A minibinder for a Brevibacterium N-acetyltransferase

The surface that the binder covered on this Brevibacterium N-acetyltransferase was mostly helical, with small alanines set among larger hydrophobic and polar side chains, next to a loop bearing a tyrosine. All structures and binding outcomes described here were computed, with no experimental measurement behind them.

Target sequence: MRPGAILPFVRCRSPEPRDRRRREPAPMNSPHDGVDIARLPPQEVVEASHELNDVQRHAFAVEAALIGDYRIPQLGESAELLIAKSLTWHVAWTKTAIVAAIAYSDIGSSLEVDRLFVAPSWHRRGLARRLILSLGSGPIDVSTGRENQPARWLYESLGFSHLDDTEALPSLWLSRYQRQGRPPVPTLHR

Starting binder sequence: NIEQLEENFNLFGEVFAMLIKDDGKEKEFKKLKEAFNKAKSEKEAEKVLKELIQFLKELLKSQ

A model of the two together, with the target as the first chain:
Amino acid sequence: MRPGAILPFVRCRSPEPRDRRRREPAPMNSPHDGVDIARLPPQEVVEASHELNDVQRHAFAVEAALIGDYRIPQLGESAELLIAKSLTWHVAWTKTAIVAAIAYSDIGSSLEVDRLFVAPSWHRRGLARRLILSLGSGPIDVSTGRENQPARWLYESLGFSHLDDTEALPSLWLSRYQRQGRPPVPTLHR
Amino acid sequence: NIEQLEENFNLFGEVFAMLIKDDGKEKEFKKLKEAFNKAKSEKEAEKVLKELIQFLKELLKSQ
């Protein structure tokens, strides 16, 4: 079962364009909102595993409330199990904390999103949208609880198509979504 | 078991605190917390936990 844990994009104020003279140490690229997004190397995922798990648990508690069912595996997942899946992670962080993350694997034909979560106090600021966009323009597969209307609206707003619904547990349905990759590069101007 | 129920209640309580900036609903949460603390069985404690989850669901829908 692969629940998604995302609240809807409320219109968010875009970060100002990055000032390009930054140096020492690599500061956040969007200083006016204080949140930067980066891929986290595997060693750093291990080091951050407890912080990631804490953010995940709170975010999936919101999804559990939205669907009315707390049988979501991520609510009980340990930090050790979280890193055992060897996923690729992009995180959104402030100067002091990770506030959102997306984890995925490359299955050849697409990226398969395993989880996407935003700390509840950081919902409605466009972080889930920014994390999805950070995966690039290729094909993406993702699932979320059928009752998680905010996540469904988010995926639809980003060009994902609803494929079908599957019953992951008795009376617990997931909606599957797919974004097709972008078309090949447009014809050259000569 | 009761330890898992308490951990879950605390988790959903933390989510409530994160979602409510101006806390017109704090009185309702306090009643749920008192009821959870007074529960005399795992079944009664789980009932209160489910009430908290339903309360959060309603808050999320109203936002």

The 63-residue binder met the target through its first and third helices. Each candidate was made from the current lead, meaning the best design up to that point, which at first was the starting binder.

Candidate 1. Glutamine was put in place of Leu11, a first-helix residue that rested against the target's Arg57, His58 and Ala61. The predicted effect was strongly negative. Glutamine still touched Arg57 and hydrogen-bonded to the backbone of target Leu75, but left His58 and Ala61. The new bond probably could not repay the lost hydrophobic packing.

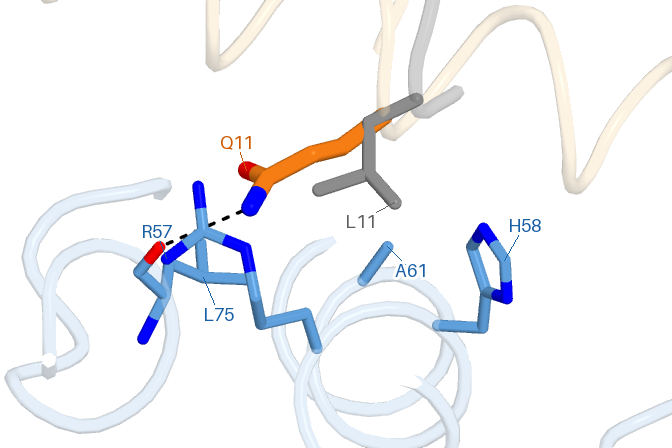
Glutamine (orange) in place of Leu11 (gray), with target Arg57, His58, Ala61 and Leu75 in blue. Here and below, any dashes link polar atoms that lie close in one sampled model; a bond that most other predictions lack is treated as absent in the text.

Candidate 2. Tyrosine in place of the same Leu11 came with phenylalanine in place of Ile53, which lay on the third helix against target Ala65 and Tyr70. The pair was predicted to be severely damaging. No reliable bound arrangement emerged, so crowding by the larger rings was only a guess, and neither change could be blamed alone.

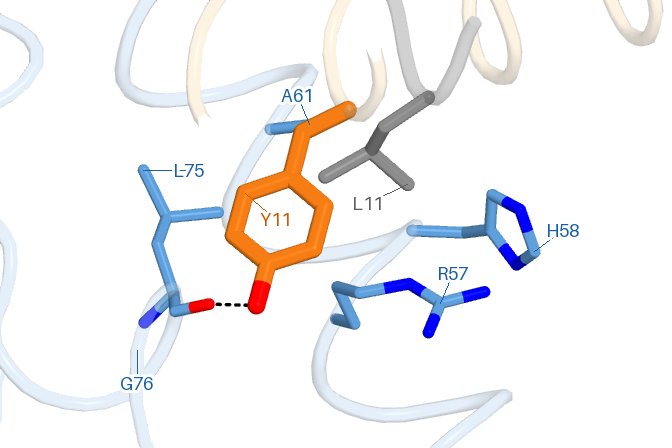
Tyrosine in place of Leu11, with target Arg57, His58, Ala61, Leu75 and Gly76.

Candidate 3. At the binder's tail, glutamate stood in place of Gln63, which only grazed target Arg124. This was predicted to be tolerated, with essentially no difference, and was not kept. Glutamate merely brushed the target's Arg11 and Arg124, apparently too loosely for its charge to matter.

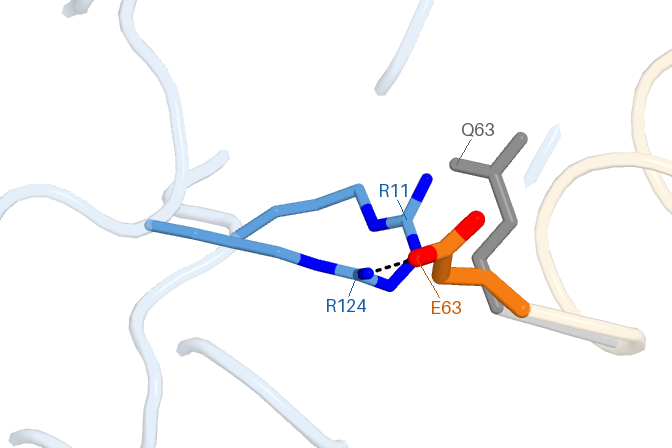
Glutamate in place of Gln63, with target Arg11 and Arg124.

Candidate 4. Tyrosine was tried in place of Glu14, a first-helix residue hydrogen-bonded to target His58. The predicted effect was negative. The ring lay against the target's His58 and Pro120, but the bond disappeared, and binder Val15 and Met18 also lost touch with His58. Glutamate seemed the better partner for that histidine.

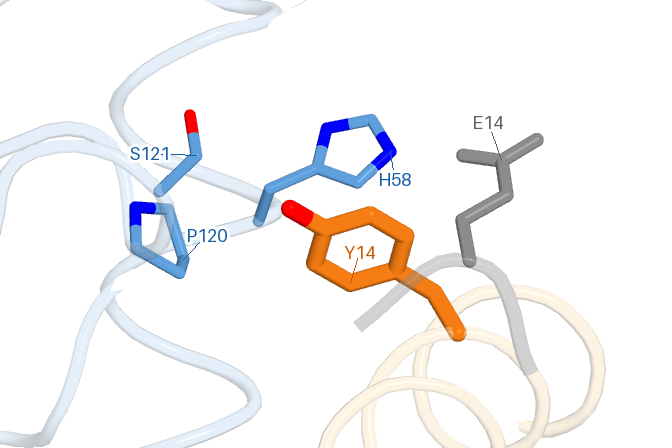
Tyrosine in place of Glu14, with target His58, Pro120 and Ser121.

Candidate 5. Leucine in place of Phe12 was paired with valine in place of Ile53. The phenylalanine had reached from the first helix to target Ala61, Ala64 and Tyr70, while the isoleucine had met Ala65 and Tyr70. Together they were predicted to be advantageous, and this became the current lead. Leucine kept only Ala61, while valine settled on the target loop at Gly68, Asp69 and Tyr70. The binder shifted, bringing its Gln4 to target Gly76 and its Asn8 to Leu75. Smaller side chains may have allowed better seating, though their separate contributions were unknown.

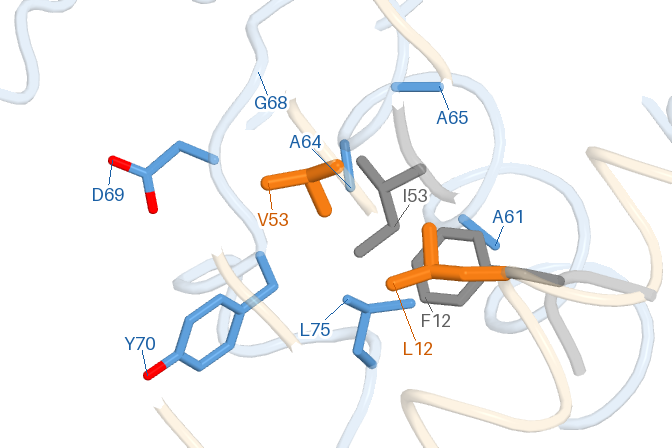
Valine in place of Ile53 and leucine in place of Phe12, with target residues including Ala61, Gly68, Asp69 and Tyr70.

Candidate 6. Lysine went in place of Leu11, which now touched target Arg57, His58 and Leu75, and methionine in place of Leu60, which met Ala65 and Leu66 from the third helix. The predicted effect was strongly negative. Methionine preserved its position's contacts, whereas lysine traded its packing for a salt bridge to target Asp54, and the binder moved. Losing Leu11 was the likelier cause, given the earlier glutamine result.

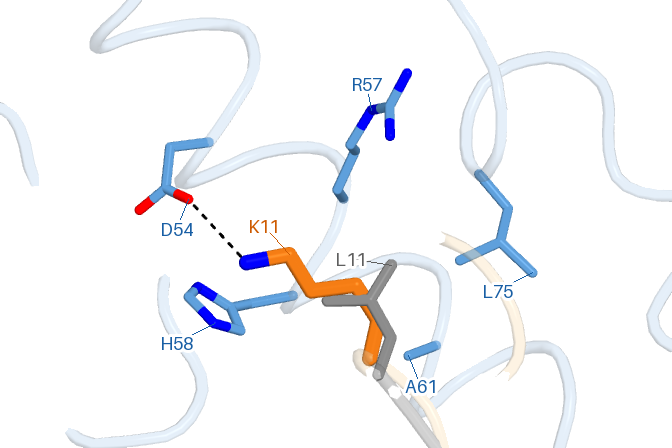
Lysine in place of Leu11, with target Asp54, Arg57, His58, Ala61 and Leu75.

Candidate 7. The first helix received tyrosine in place of Asn8, which leaned on target Leu75. The change was predicted to be advantageous and joined the current lead. Tyrosine spanned the target's Tyr70, Leu75 and Gly76 and hydrogen-bonded to the Gly76 backbone. A broad ring with a polar tip appeared to suit this spot, outweighing the contacts lost by binder Gln4 and Lys50.

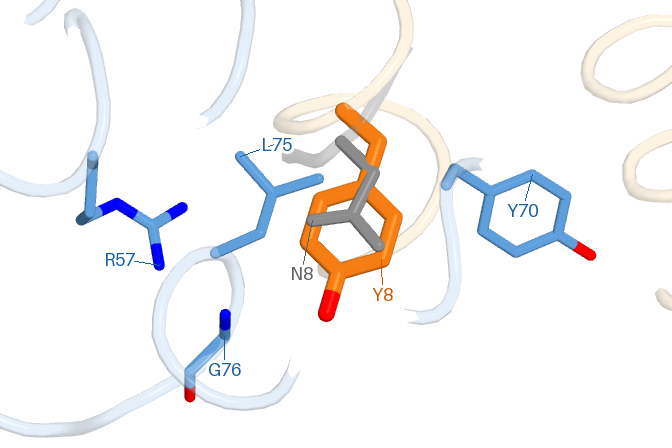
Tyrosine in place of Asn8, with target Arg57, Tyr70, Leu75 and Gly76.

Candidate 8. Phenylalanine returned in place of Leu12, which touched target Ala61, alongside glutamate in place of Gln54, a third-helix residue hydrogen-bonded to the backbone of target Gly68. The combination was predicted to be damaging. Phenylalanine regained Ala64 and Tyr70, but glutamate made no lasting contact, and binder Tyr8 came away from Gly76. Unlike glutamine, glutamate normally cannot donate a hydrogen bond, which may have contributed.

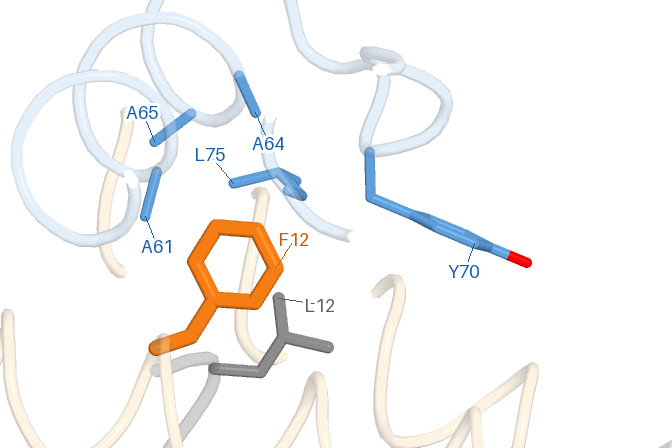
Phenylalanine in place of Leu12, with target Ala61, Ala64, Ala65, Tyr70 and Leu75.

Candidate 9. Phenylalanine was put in place of Leu52, a third-helix residue with no regular target partner. Its predicted effect was negative. The ring also stayed off the target, yet binder Tyr8 lost its bond to Gly76 while Leu11 gained contact with target Leu75. Extra bulk within the binder may have disturbed the interface indirectly.

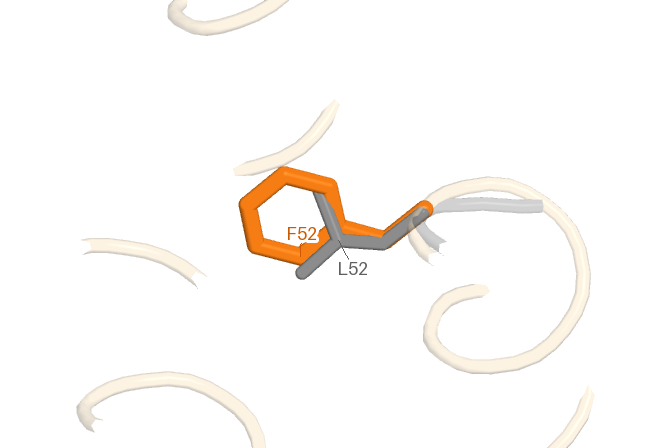
Phenylalanine in place of Leu52, with the old binder overlaid on the new pose and no target residue near enough to draw.

Candidate 10. Phenylalanine in place of Leu12, the neighbour of target Ala61, was combined with alanine in place of Gly13, which had no stable target contact. This was predicted to be damaging. The ring reached the target's Ala61, Ala64, Tyr70 and Leu75, while the new alanine found no partner. Binder Tyr8 lost its Gly76 bond, Val15 left target Ala61, and Lys57 left target Gly68, losses that perhaps outweighed the added packing.

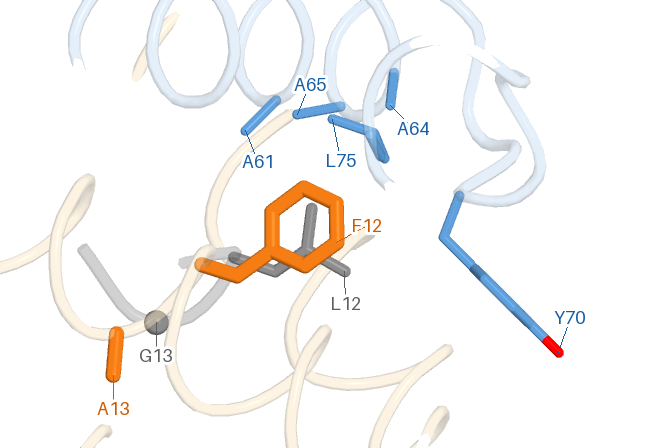
Phenylalanine in place of Leu12 and alanine in place of Gly13, with target Ala61, Ala64, Ala65, Tyr70 and Leu75.

Candidate 11. Leucine in place of Lys25, off the interface on the second helix, accompanied glutamate in place of Gln54, the partner of target Gly68. The predicted effect was strongly negative. Neither new residue held on to the target. The binder shifted, its Tyr8 left Gly76, and its Glu7 lost a salt bridge to target Arg57. Both candidates with Glu54 had now fared poorly, suggesting that the glutamine's bond mattered, although neither isolated it.

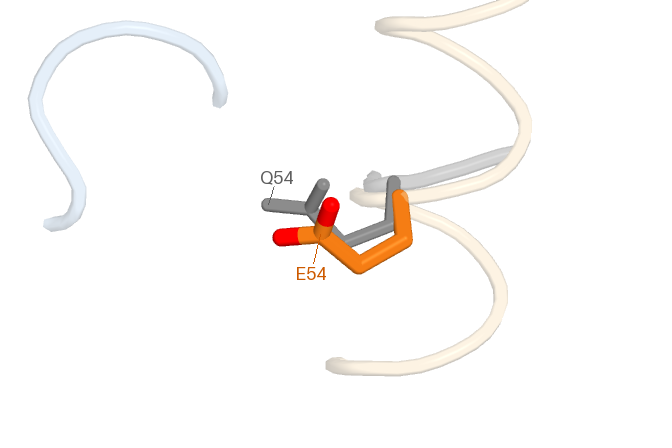
Glutamate in place of Gln54, with the old binder overlaid on the new pose and no target residue within drawing range.

Candidate 12. This candidate had methionine in place of Glu7, the first-helix partner of target Arg57, and phenylalanine in place of Leu12, beside target Ala61. It was predicted to be severely damaging. Phenylalanine again covered Ala61, Ala64 and Tyr70, but methionine only skimmed the target's Leu75 and Gly76. Losing both the salt bridge and the hold of binder Tyr8 on Gly76 was a plausible cause.

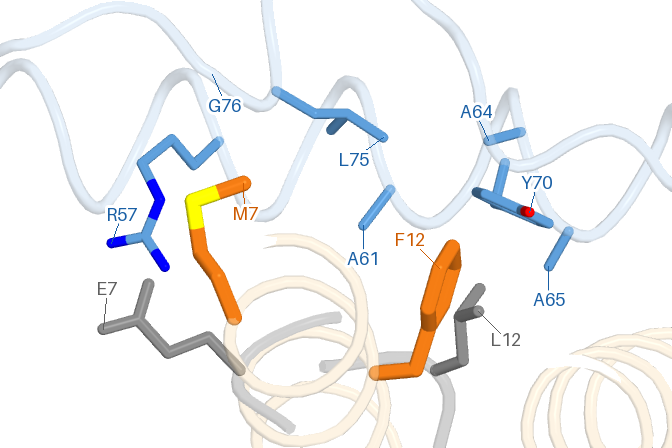
Phenylalanine in place of Leu12 and methionine in place of Glu7, with target residues including Arg57, Ala61, Tyr70 and Gly76.

Candidate 13. Serine went in place of Glu7, which paired with target Arg57, and methionine in place of Val53, which sat on target Gly68, Asp69 and Tyr70. The predicted effect was negative. Serine hardly reached Arg57, while methionine added Ala64 and Ala65 to the loop contacts. The binder shifted and its Tyr8 again left Gly76, so wider local contact may have come at the expense of fit elsewhere.

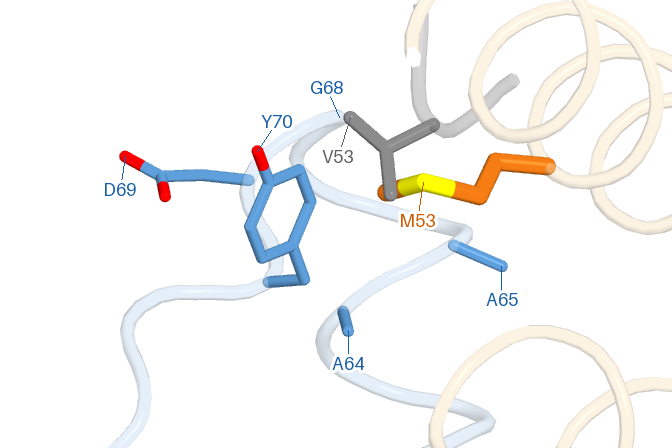
Methionine in place of Val53, with target Ala64, Ala65, Gly68, Asp69 and Tyr70.

Candidate 14. Phenylalanine in place of Leu12, still against target Ala61, came with proline in place of Met18, a first-helix residue touching target Pro120. The predicted effect was positive, and both changes entered the current lead. Phenylalanine covered Ala61, Ala64 and Tyr70, and this time binder Tyr8 kept its Gly76 bond. The binder's Leu5, Leu11 and Val15 gained target Tyr70, Ala61 and His58 respectively, although the Glu7 salt bridge was lost. Proline had no persistent target contact. Since it tends to bend or end helices, it may have helped both rings fit, but the contacts did not establish this.

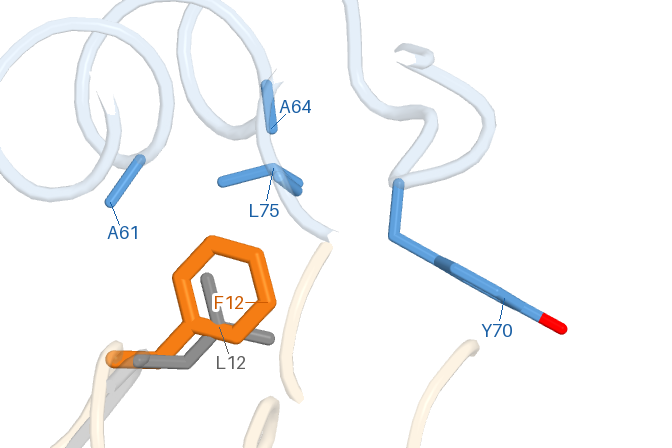
Phenylalanine in place of Leu12, with the old binder overlaid on the new pose beside target Ala61, Ala64, Tyr70 and Leu75.

Candidate 15. Tryptophan was put in place of Phe12, which covered target Ala61, Ala64 and Tyr70, and methionine in place of Glu46, a third-helix residue that touched and hydrogen-bonded to Tyr70. The pair was predicted to be severely damaging. Tryptophan added target Leu75 and a bond to the Ala61 backbone, but methionine scarcely met Tyr70. Binder Leu5 and Tyr8 also left that tyrosine, and Glu14 lost its bond to target His58. Either change might have unsettled the cluster around Tyr70.

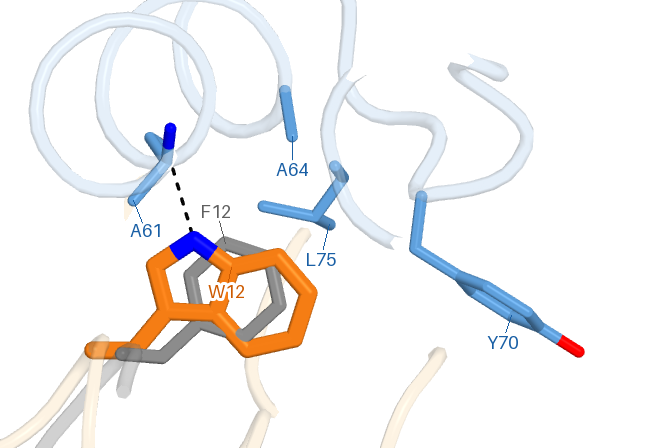
Tryptophan in place of Phe12, with target Ala61, Ala64, Tyr70 and Leu75.

Candidate 16. Serine in place of Tyr8, which spanned target Tyr70, Leu75 and Gly76, was joined by isoleucine in place of Leu11, which met Arg57, His58 and Ala61. The predicted effect was negative. Serine only grazed Leu75, isoleucine missed Ala61, and binder Phe12 lost its packing on Tyr70. The missing ring probably mattered, though isoleucine's different branching could also have contributed.

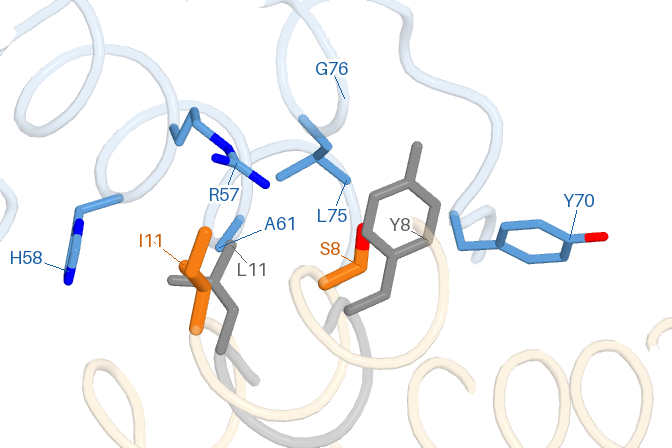
Isoleucine in place of Leu11 and serine in place of Tyr8, with target Arg57, His58, Ala61, Tyr70, Leu75 and Gly76.

The best design overall was candidate 14, whose interface was modelled with confidence and whose predicted binding was far better than the starting binder's. It carried tyrosine in place of Asn8, proline in place of Met18 and valine in place of Ile53, with Phe12 restored.

Final binder sequence: NIEQLEEYFNLFGEVFAPLIKDDGKEKEFKKLKEAFNKAKSEKEAEKVLKELVQFLKELLKSQ

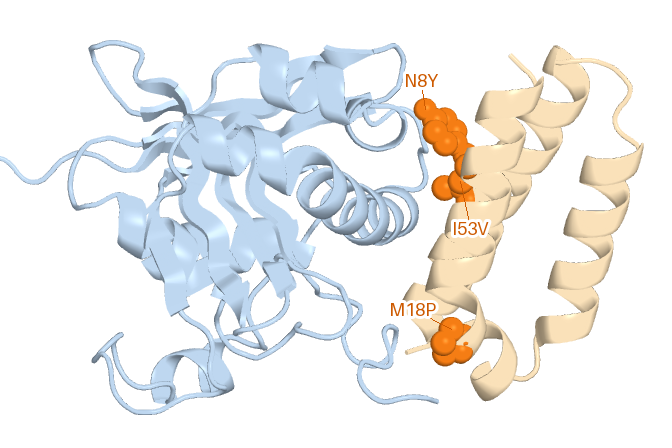
The final complex, with the target pale blue, the binder pale orange and side chains that differ from the start as orange spheres.

For this target, the predictions favored hydrophobic packing edged with hydrogen bonds. On the binder's first helix, that meant tyrosine at position 8 to reach the target's Gly76 backbone, leucine at 11 against Arg57, His58 and Ala61, and glutamate at 14 for His58. Phenylalanine at 12 covered Ala61, Ala64 and Tyr70, but improved on leucine only alongside Pro18. On the third helix, they favored a compact valine at 53 against the target loop, glutamine at 54 for Gly68 and glutamate at 46 for Tyr70, though all were judged through paired changes. Binder Leu5, Val15, Phe16, Leu49, Lys50 and Leu60 completed the packing, and Lys57 formed a salt bridge with target Glu147.

The predictions disfavored polar or charged residues at binder position 11 and aromatic rings at 14 or 52. Within paired changes, they also disfavored tyrosine at 11, tryptophan at 12, larger residues at 53 and glutamate at 54. Extra contacts did not improve predicted binding in any candidate that gave up the bond between binder Tyr8 and target Gly76.